Q: The target is a SUI1 domain-containing protein from Pyramidobacter: MGLSREPARLSAKEPSRADAEPARDHALETAPLRLFLERKGRSGKNVTRLAGLPSGERSSRLVKELKQNLGCGAAIEEEDVFFQGDQRARLSKLLKDLGARNVKIV

The starting binder is a nanobody: QVQLQESGGGLVQAGGSLRLSCVASGRGFLLSRFVWFRQAPGKERKFVAAIYAGKTEYAESVKGRFTISRDNAKNTVHLQMNSLKPEDTAVYYCHSTNPGDPGGYWGKGTQVTVSS

Predicted starting complex, target first:
Amino acid sequence: MGLSREPARLSAKEPSRADAEPARDHALETAPLRLFLERKGRSGKNVTRLAGLPSGERSSRLVKELKQNLGCGAAIEEEDVFFQGDQRARLSKLLKDLGARNVKIV
Amino acid sequence: QVQLQESGGGLVQAGGSLRLSCVASGRGFLLSRFVWFRQAPGKERKFVAAIYAGKTEYAESVKGRFTISRDNAKNTVHLQMNSLKPEDTAVYYCHSTNPGDPGGYWGKGTQVTVSS
Repeated sequence: MGLSREPARLSAKEPSRADAEPARDHALETAPLRLFLERKGRSGKNVTRLAGLPSGERSSRLVKELKQNLGCGAAIEEEDVFFQGDQRARLSKLLKDLGARNVKIV
Repeated sequence: QVQLQESGGGLVQAGGSLRLSCVASGRGFLLSRFVWFRQAPGKERKFVAAIYAGKTEYAESVKGRFTISRDNAKNTVHLQMNSLKPEDTAVYYCHSTNPGDPGGYWGKGTQVTVSS
């Protein structure tokens, strides 16, 4: 039985379109992400607006993980995400860590 | 919180290959750092490989033979181990850290035994 001797070259038996390649989020990679510092409400509290996220479930999961990582409130309004406080530097780093290549602080 | 379950260990002859998996449940997978450690009997736990945000690190003793990777859709981290040697014999542990849980989480480990 040669099966145990063949698994080291398993990719040779199956044409692998992405040979052990992790799924990349090409929509996030190319998205024109913009981070704005804004003042909202009657108190003038700082919020960070993230614009340019692709629509869909991957972005919803992303927002949830960003919110958890930052430990701050966030709300989605229309297609933008509003984070409490000035989160621009932290968000820029996290988005780039996740594969975004077009992130600008405005 | 986070639970880690390793699998894929076993007995293999020297020169063979194994693929370890670490399935993470709970929150924070995308922004977590994952590390494989190993511990031979009577020895301290040693670093093998790490992955964070696509960046990888390897212990010198495994470079070129082991590959760490992740599948974000399945919340799974893999360790592909090729050209295995008897000195790779150990219990392999998956470890995860996240800023919200700096102490991190450990799996139960999976035994890898490489016979000559």

With each chain numbered sequentially, how does it sit?

A: All structures and binding effects here come from computation rather than measurement. The binder's CDR1 lies against target helices: R27 rests on target Q68, L30 on target R61 and E65, and L31 on target N69, L94 and L98. In CDR2, Y52 and A53 meet target D97, with Y52 forming a hydrogen bond. Framework residues N72 and N75 hydrogen-bond to target R61. This design is the initial reference, the best so far, on which replacements are made and judged.

Q: What happens in the trial with Y52→K, A53→R and P99→N?

A: Computed binding goes down. Both CDR2 contacts with target D97 are altered, along with a CDR3 proline that grazes target N69. Positive side chains might seem to suit aspartate, but no reliable pose emerges, and no single replacement can be blamed.

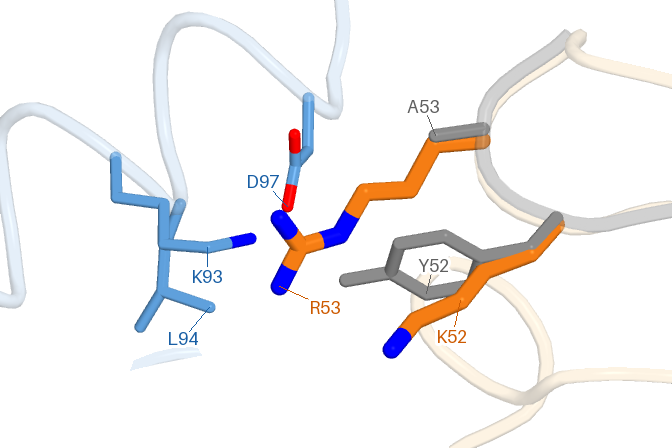
A53→R and Y52→K on the earlier pose near target K93, L94 and D97, with old side chains gray, new ones orange and target residues blue. The close-ups each come from a single predicted structure, whose polar contacts are dashed; the description keeps to bonds found in a majority of the models.

Q: What about L30→P?

A: It lowers computed binding and leaves the pose uncertain. Besides resting on target R61 and E65, L30 hydrogen-bonds to that glutamate through its backbone. Proline lacks an amide hydrogen and restricts the backbone, which may upset this arrangement.

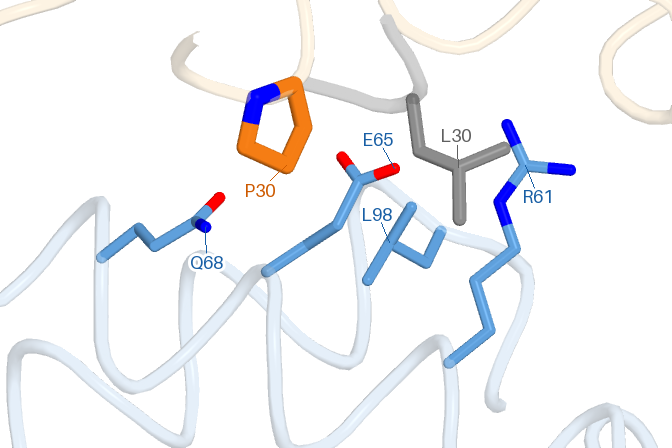
L30→P on the earlier pose, near target R61, E65, Q68 and L98.

Q: And P99→N alone?

A: Computed binding goes up sharply, and this becomes the reference. Where proline only grazed target N69, asparagine lies against it and forms a hydrogen bond in a shifted pose. Either the polar amide or a freer CDR3 backbone could be responsible.

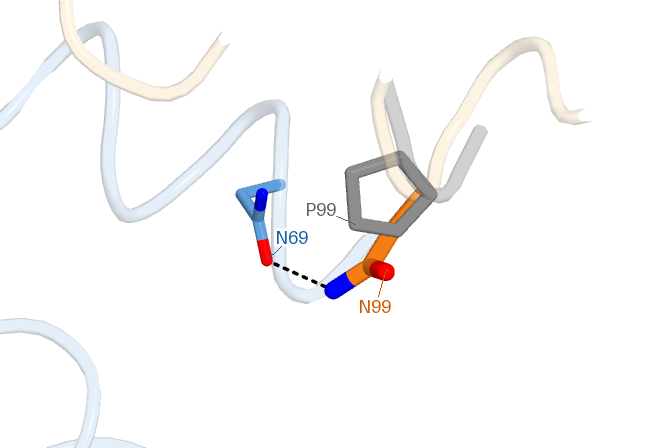
P99→N beside target N69, with the old binder laid onto the new pose.

Q: How does A53→L fare?

A: Computed binding drops steeply. Alanine fits against target D97, whereas the leucine variant has no dependable pose. A larger hydrophobic group may crowd that charged residue.

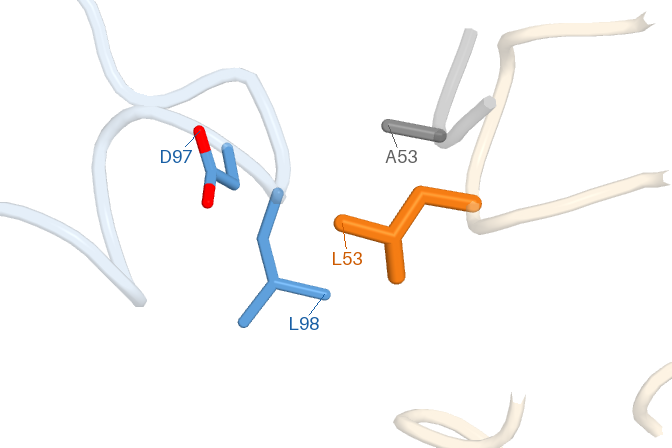
A53→L near target D97 and L98.

Q: What do F34→H, T97→S and G104→S do?

A: They leave computed binding about level and are not kept. None of these positions steadily contacts the target before or after. As the pose shifts, binder L30 reaches target L98, and the hydrogen bond to target N69 passes from binder N99 to N98.

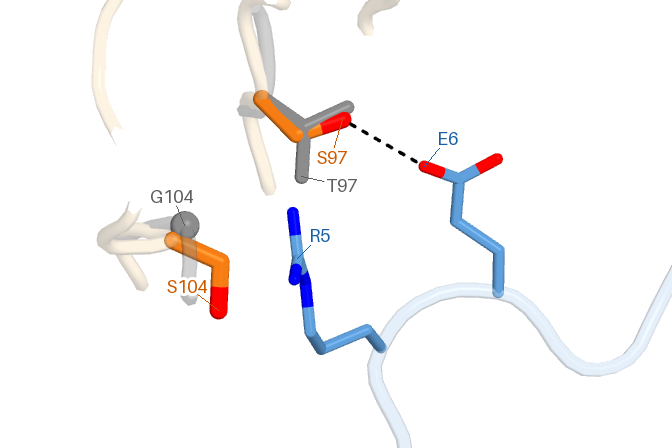
T97→S and G104→S near target R5 and E6, with the old binder on the new pose.

Q: And Y58→N, in CDR2?

A: Computed binding hardly moves, so the reference stays. Tyrosine only brushes target E14, P15, S16 and A20, and asparagine makes no lasting contact, suggesting the ring contributes little. Binder L31 picks up target L66 in the shifted pose.

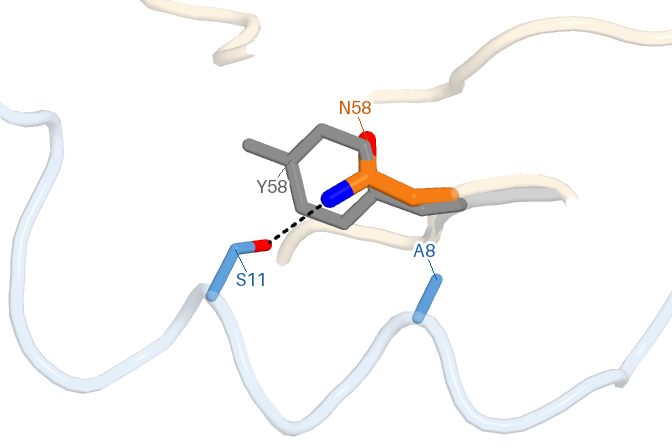
Y58→N near target A8 and S11, with the old binder on the new pose.

Q: What comes of R27→T, R33→M and A53→R?

A: A large fall in computed binding, with no trustworthy pose. Binder R27 rested on target Q68 and A53 on target D97, while R33 had no stable partner. Crowding at position 53 would fit the leucine result, but this trial does not isolate it.

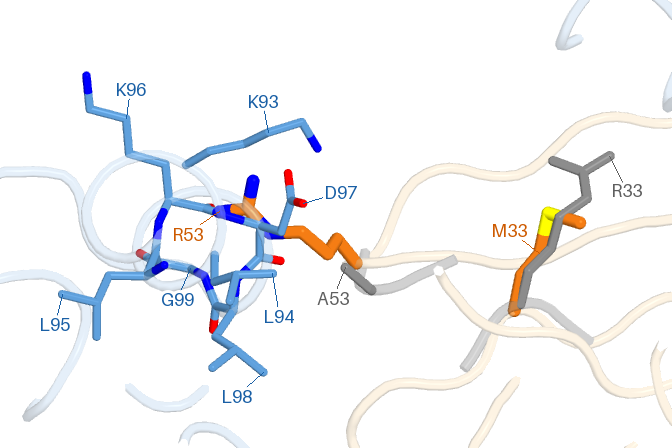
A53→R and R33→M on the earlier pose, near target residues K93 through G99.

Q: How about G28→P, Y52→R and N99→S?

A: Computed binding goes far down. The replacements alter side chains that hydrogen-bond to target D97 and N69, and put a rigid proline where glycine skimmed target E65 and Q68. The new pose is uncertain, and their effects cannot be separated.

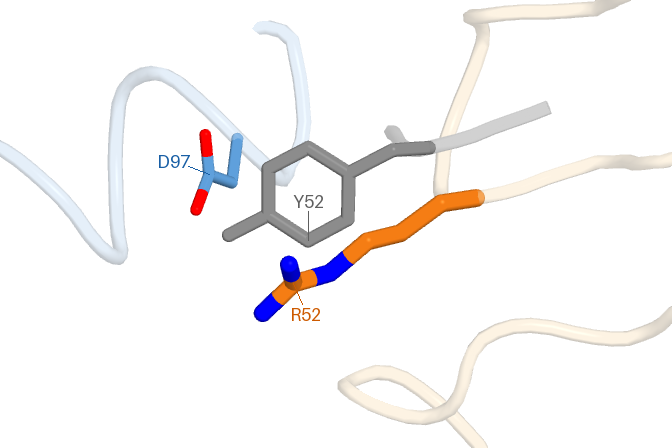
Y52→R beside target D97.

Q: What does G103→W do in CDR3?

A: Computed binding declines. The pose shifts, but neither glycine nor tryptophan holds a target contact, so the contacts do not explain the loss.

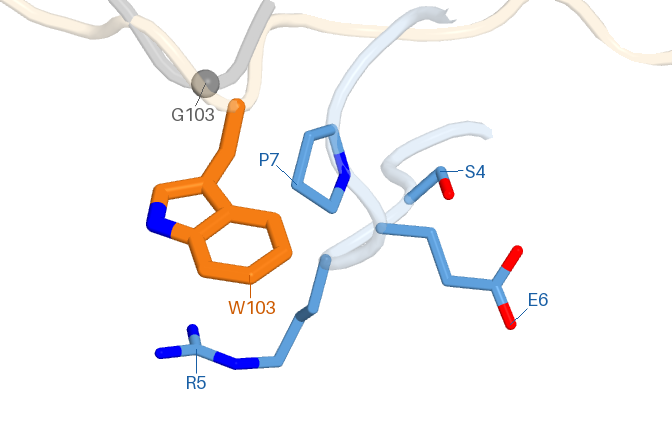
G103→W near target S4, R5, E6 and P7.

Q: And F29→W in CDR1?

A: It sends computed binding down heavily. F29 hydrogen-bonds to target E65 through its backbone, and the variant cannot be placed reliably. The larger ring may distort the loop that presents this backbone.

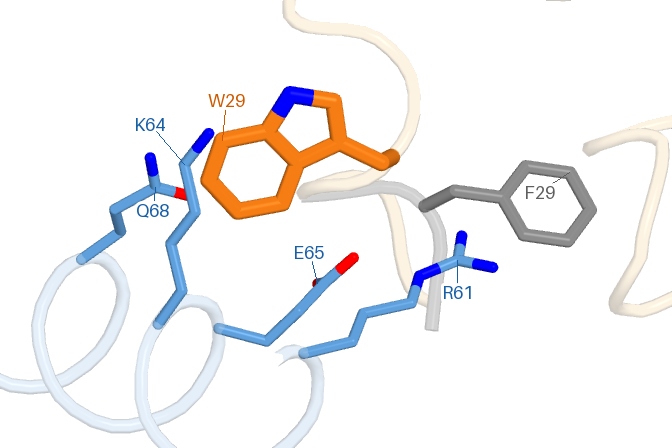
F29→W on the earlier pose, near target R61, K64, E65 and Q68.

Q: What follows from G54→N, K55→R and Y105→M?

A: Computed binding is essentially unchanged, and none is carried forward. Binder position 54 loses faint contacts with target E21 and D97, while 105 remains unengaged. Where K55 grazed target D19, R55 forms a salt bridge with target D97 but also approaches target K93, so attraction and repulsion may cancel.

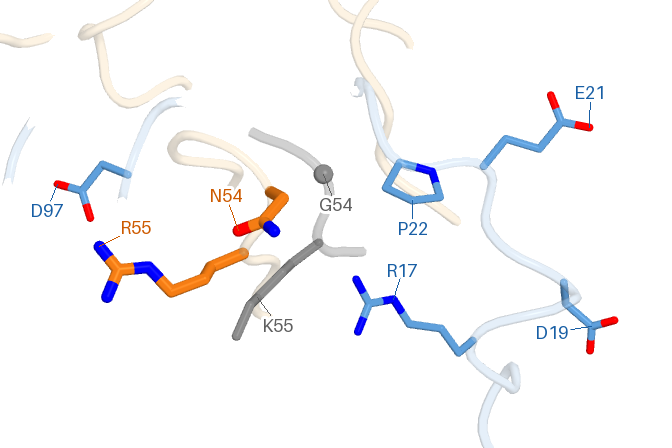
K55→R and G54→N near target R17, D19, E21, P22 and D97.

Q: What about L30→Y, G54→H and E57→A?

A: Computed binding falls a long way, and no clear pose remains. Binder L30 lay against target R61 and E65, E57 lay against target P15, and G54 made only glancing contacts. Tyrosine may fit the leucine's place poorly, though any of the three could contribute.

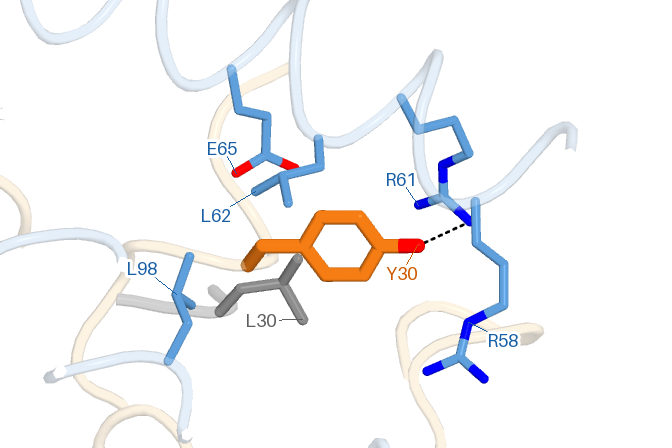
L30→Y among target R58, R61, L62, E65 and L98.

Q: How does N99→G compare?

A: Computed binding holds about steady, and the reference keeps N99. Glycine gives up the hydrogen bond to target N69, while binder L30 gains target L98 and binder L31 gains target L66. Those contacts may compensate, or the earlier gain may owe more to removing proline than to adding an amide.

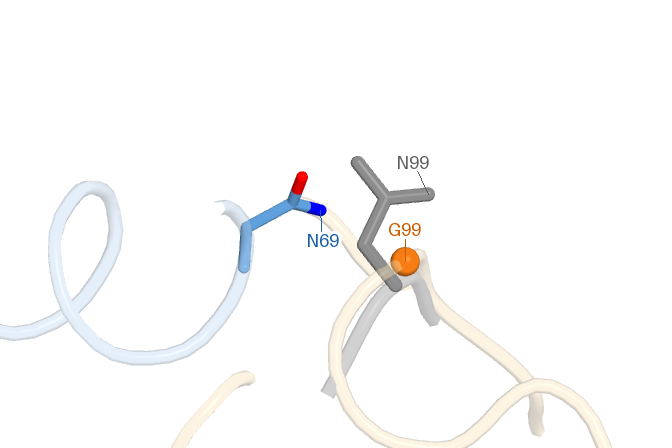
N99→G beside target N69, with the old binder on the new pose.

Q: And Y52→F, N99→S and G104→S together?

A: Computed binding goes down, in a different pose. Binder S99 still hydrogen-bonds to target N69, and position 104 still has no steady partner. Phenylalanine lacks tyrosine's hydroxyl, loses the hydrogen bond to target D97 and scarcely reaches it, a plausible but unisolated cause.

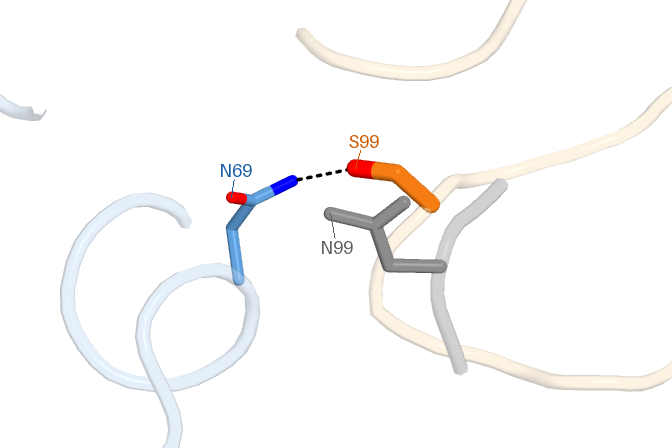
N99→S beside target N69, with the old binder on the new pose.

Q: What happens with G54→R, G103→D and G104→S?

A: Computed binding rises, and all three join the reference. Their own contacts do not explain it: binder R54 trades glycine's light contacts for a place near like-charged target R24 and R101, while 103 and 104 remain unengaged. The benefit may come from the shifted pose, where binder L31 gains a backbone hydrogen bond to target E65 and nestles against target L66. The bond to target N69 also moves from binder N99 to N98.

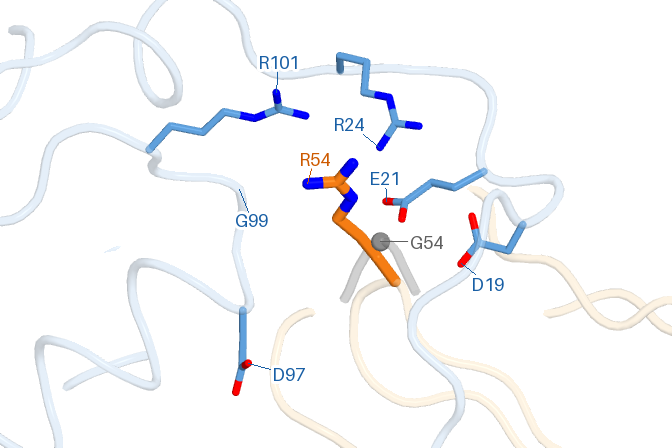
G54→R near target D19, E21, R24, D97, G99 and R101.

Q: How does Y52→W fare?

A: There is a steep drop in computed binding, with no convincing pose. Tryptophan is aromatic too, but its bulk and differently placed donor probably cannot reproduce tyrosine's fit and hydrogen bond at target D97.

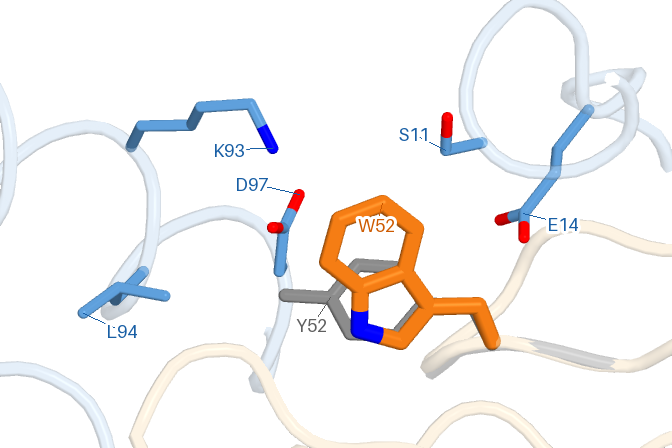
Y52→W on the earlier pose, near target S11, E14, K93, L94 and D97.

Q: And R27→L?

A: Computed binding stays much the same, so R27 remains. Leucine only brushes target Q68, where arginine rested. Binder G28 loses its backbone hydrogen bond to that glutamine, but binder R54 also moves away from target R101, perhaps offsetting the loss.

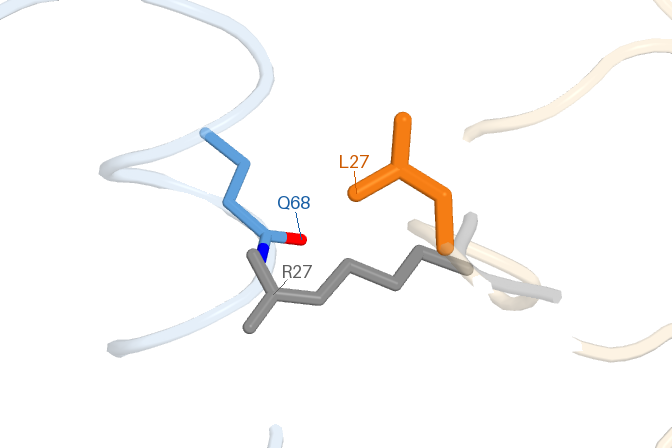
R27→L beside target Q68.

Q: What does Y52→R do alone?

A: Computed binding goes down sharply. Arginine forms a salt bridge with target D97 in place of tyrosine's hydrogen bond and close fit. In the shifted pose, binder R54 meets target G99, but binder L31 loses its backbone bond to target E65. Charge pairing apparently cannot substitute for tyrosine's shape and hydroxyl.

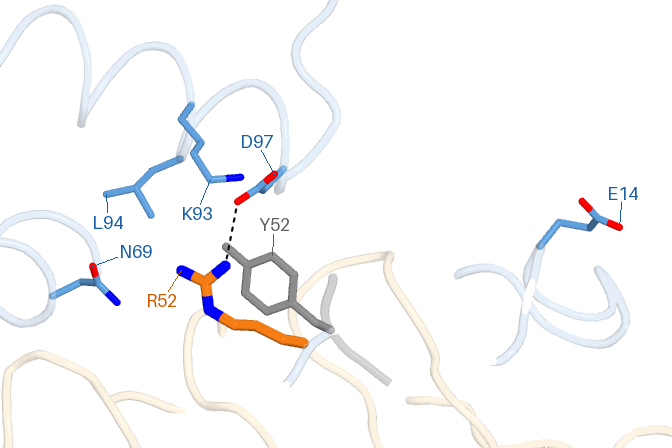
Y52→R near target E14, N69, K93, L94 and D97.

Q: Which design is best overall?

A: The one carrying G54→R, P99→N, G103→D and G104→S: QVQLQESGGGLVQAGGSLRLSCVASGRGFLLSRFVWFRQAPGKERKFVAAIYARKTEYAESVKGRFTISRDNAKNTVHLQMNSLKPEDTAVYYCHSTNNGDPDSYWGKGTQVTVSS

Its computed binding is far above the start's, though the predicted interface is only moderately confident.

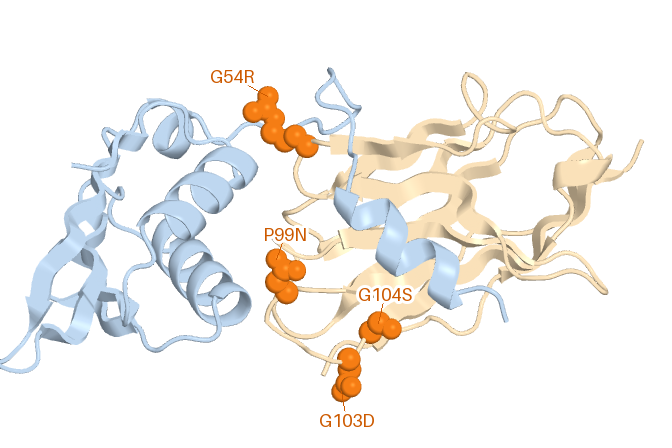
The whole final complex, with the target pale blue, the binder pale orange and side chains that differ from the start as orange spheres.

Q: What does this target want from a binder?

A: The predictions favor a CDR1 whose backbone hydrogen-bonds to target E65 and Q68, with binder leucines 30 and 31 covering the helical surface around target R61, L66, L94 and L98. At target D97, they favor tyrosine at binder position 52 and a small alanine at 53. CDR3 supplies hydrogen bonds to target N69, through N98 and the G100 backbone in the best design, and position 99 fares better as asparagine or glycine than as proline.

Binder positions 27 and 58 tolerate the single replacements tried. The predictions disfavor proline at 30, tryptophan at 29 or 103, extra bulk at 53, and trading Y52 for a larger ring or a positive charge, even one that makes a salt bridge.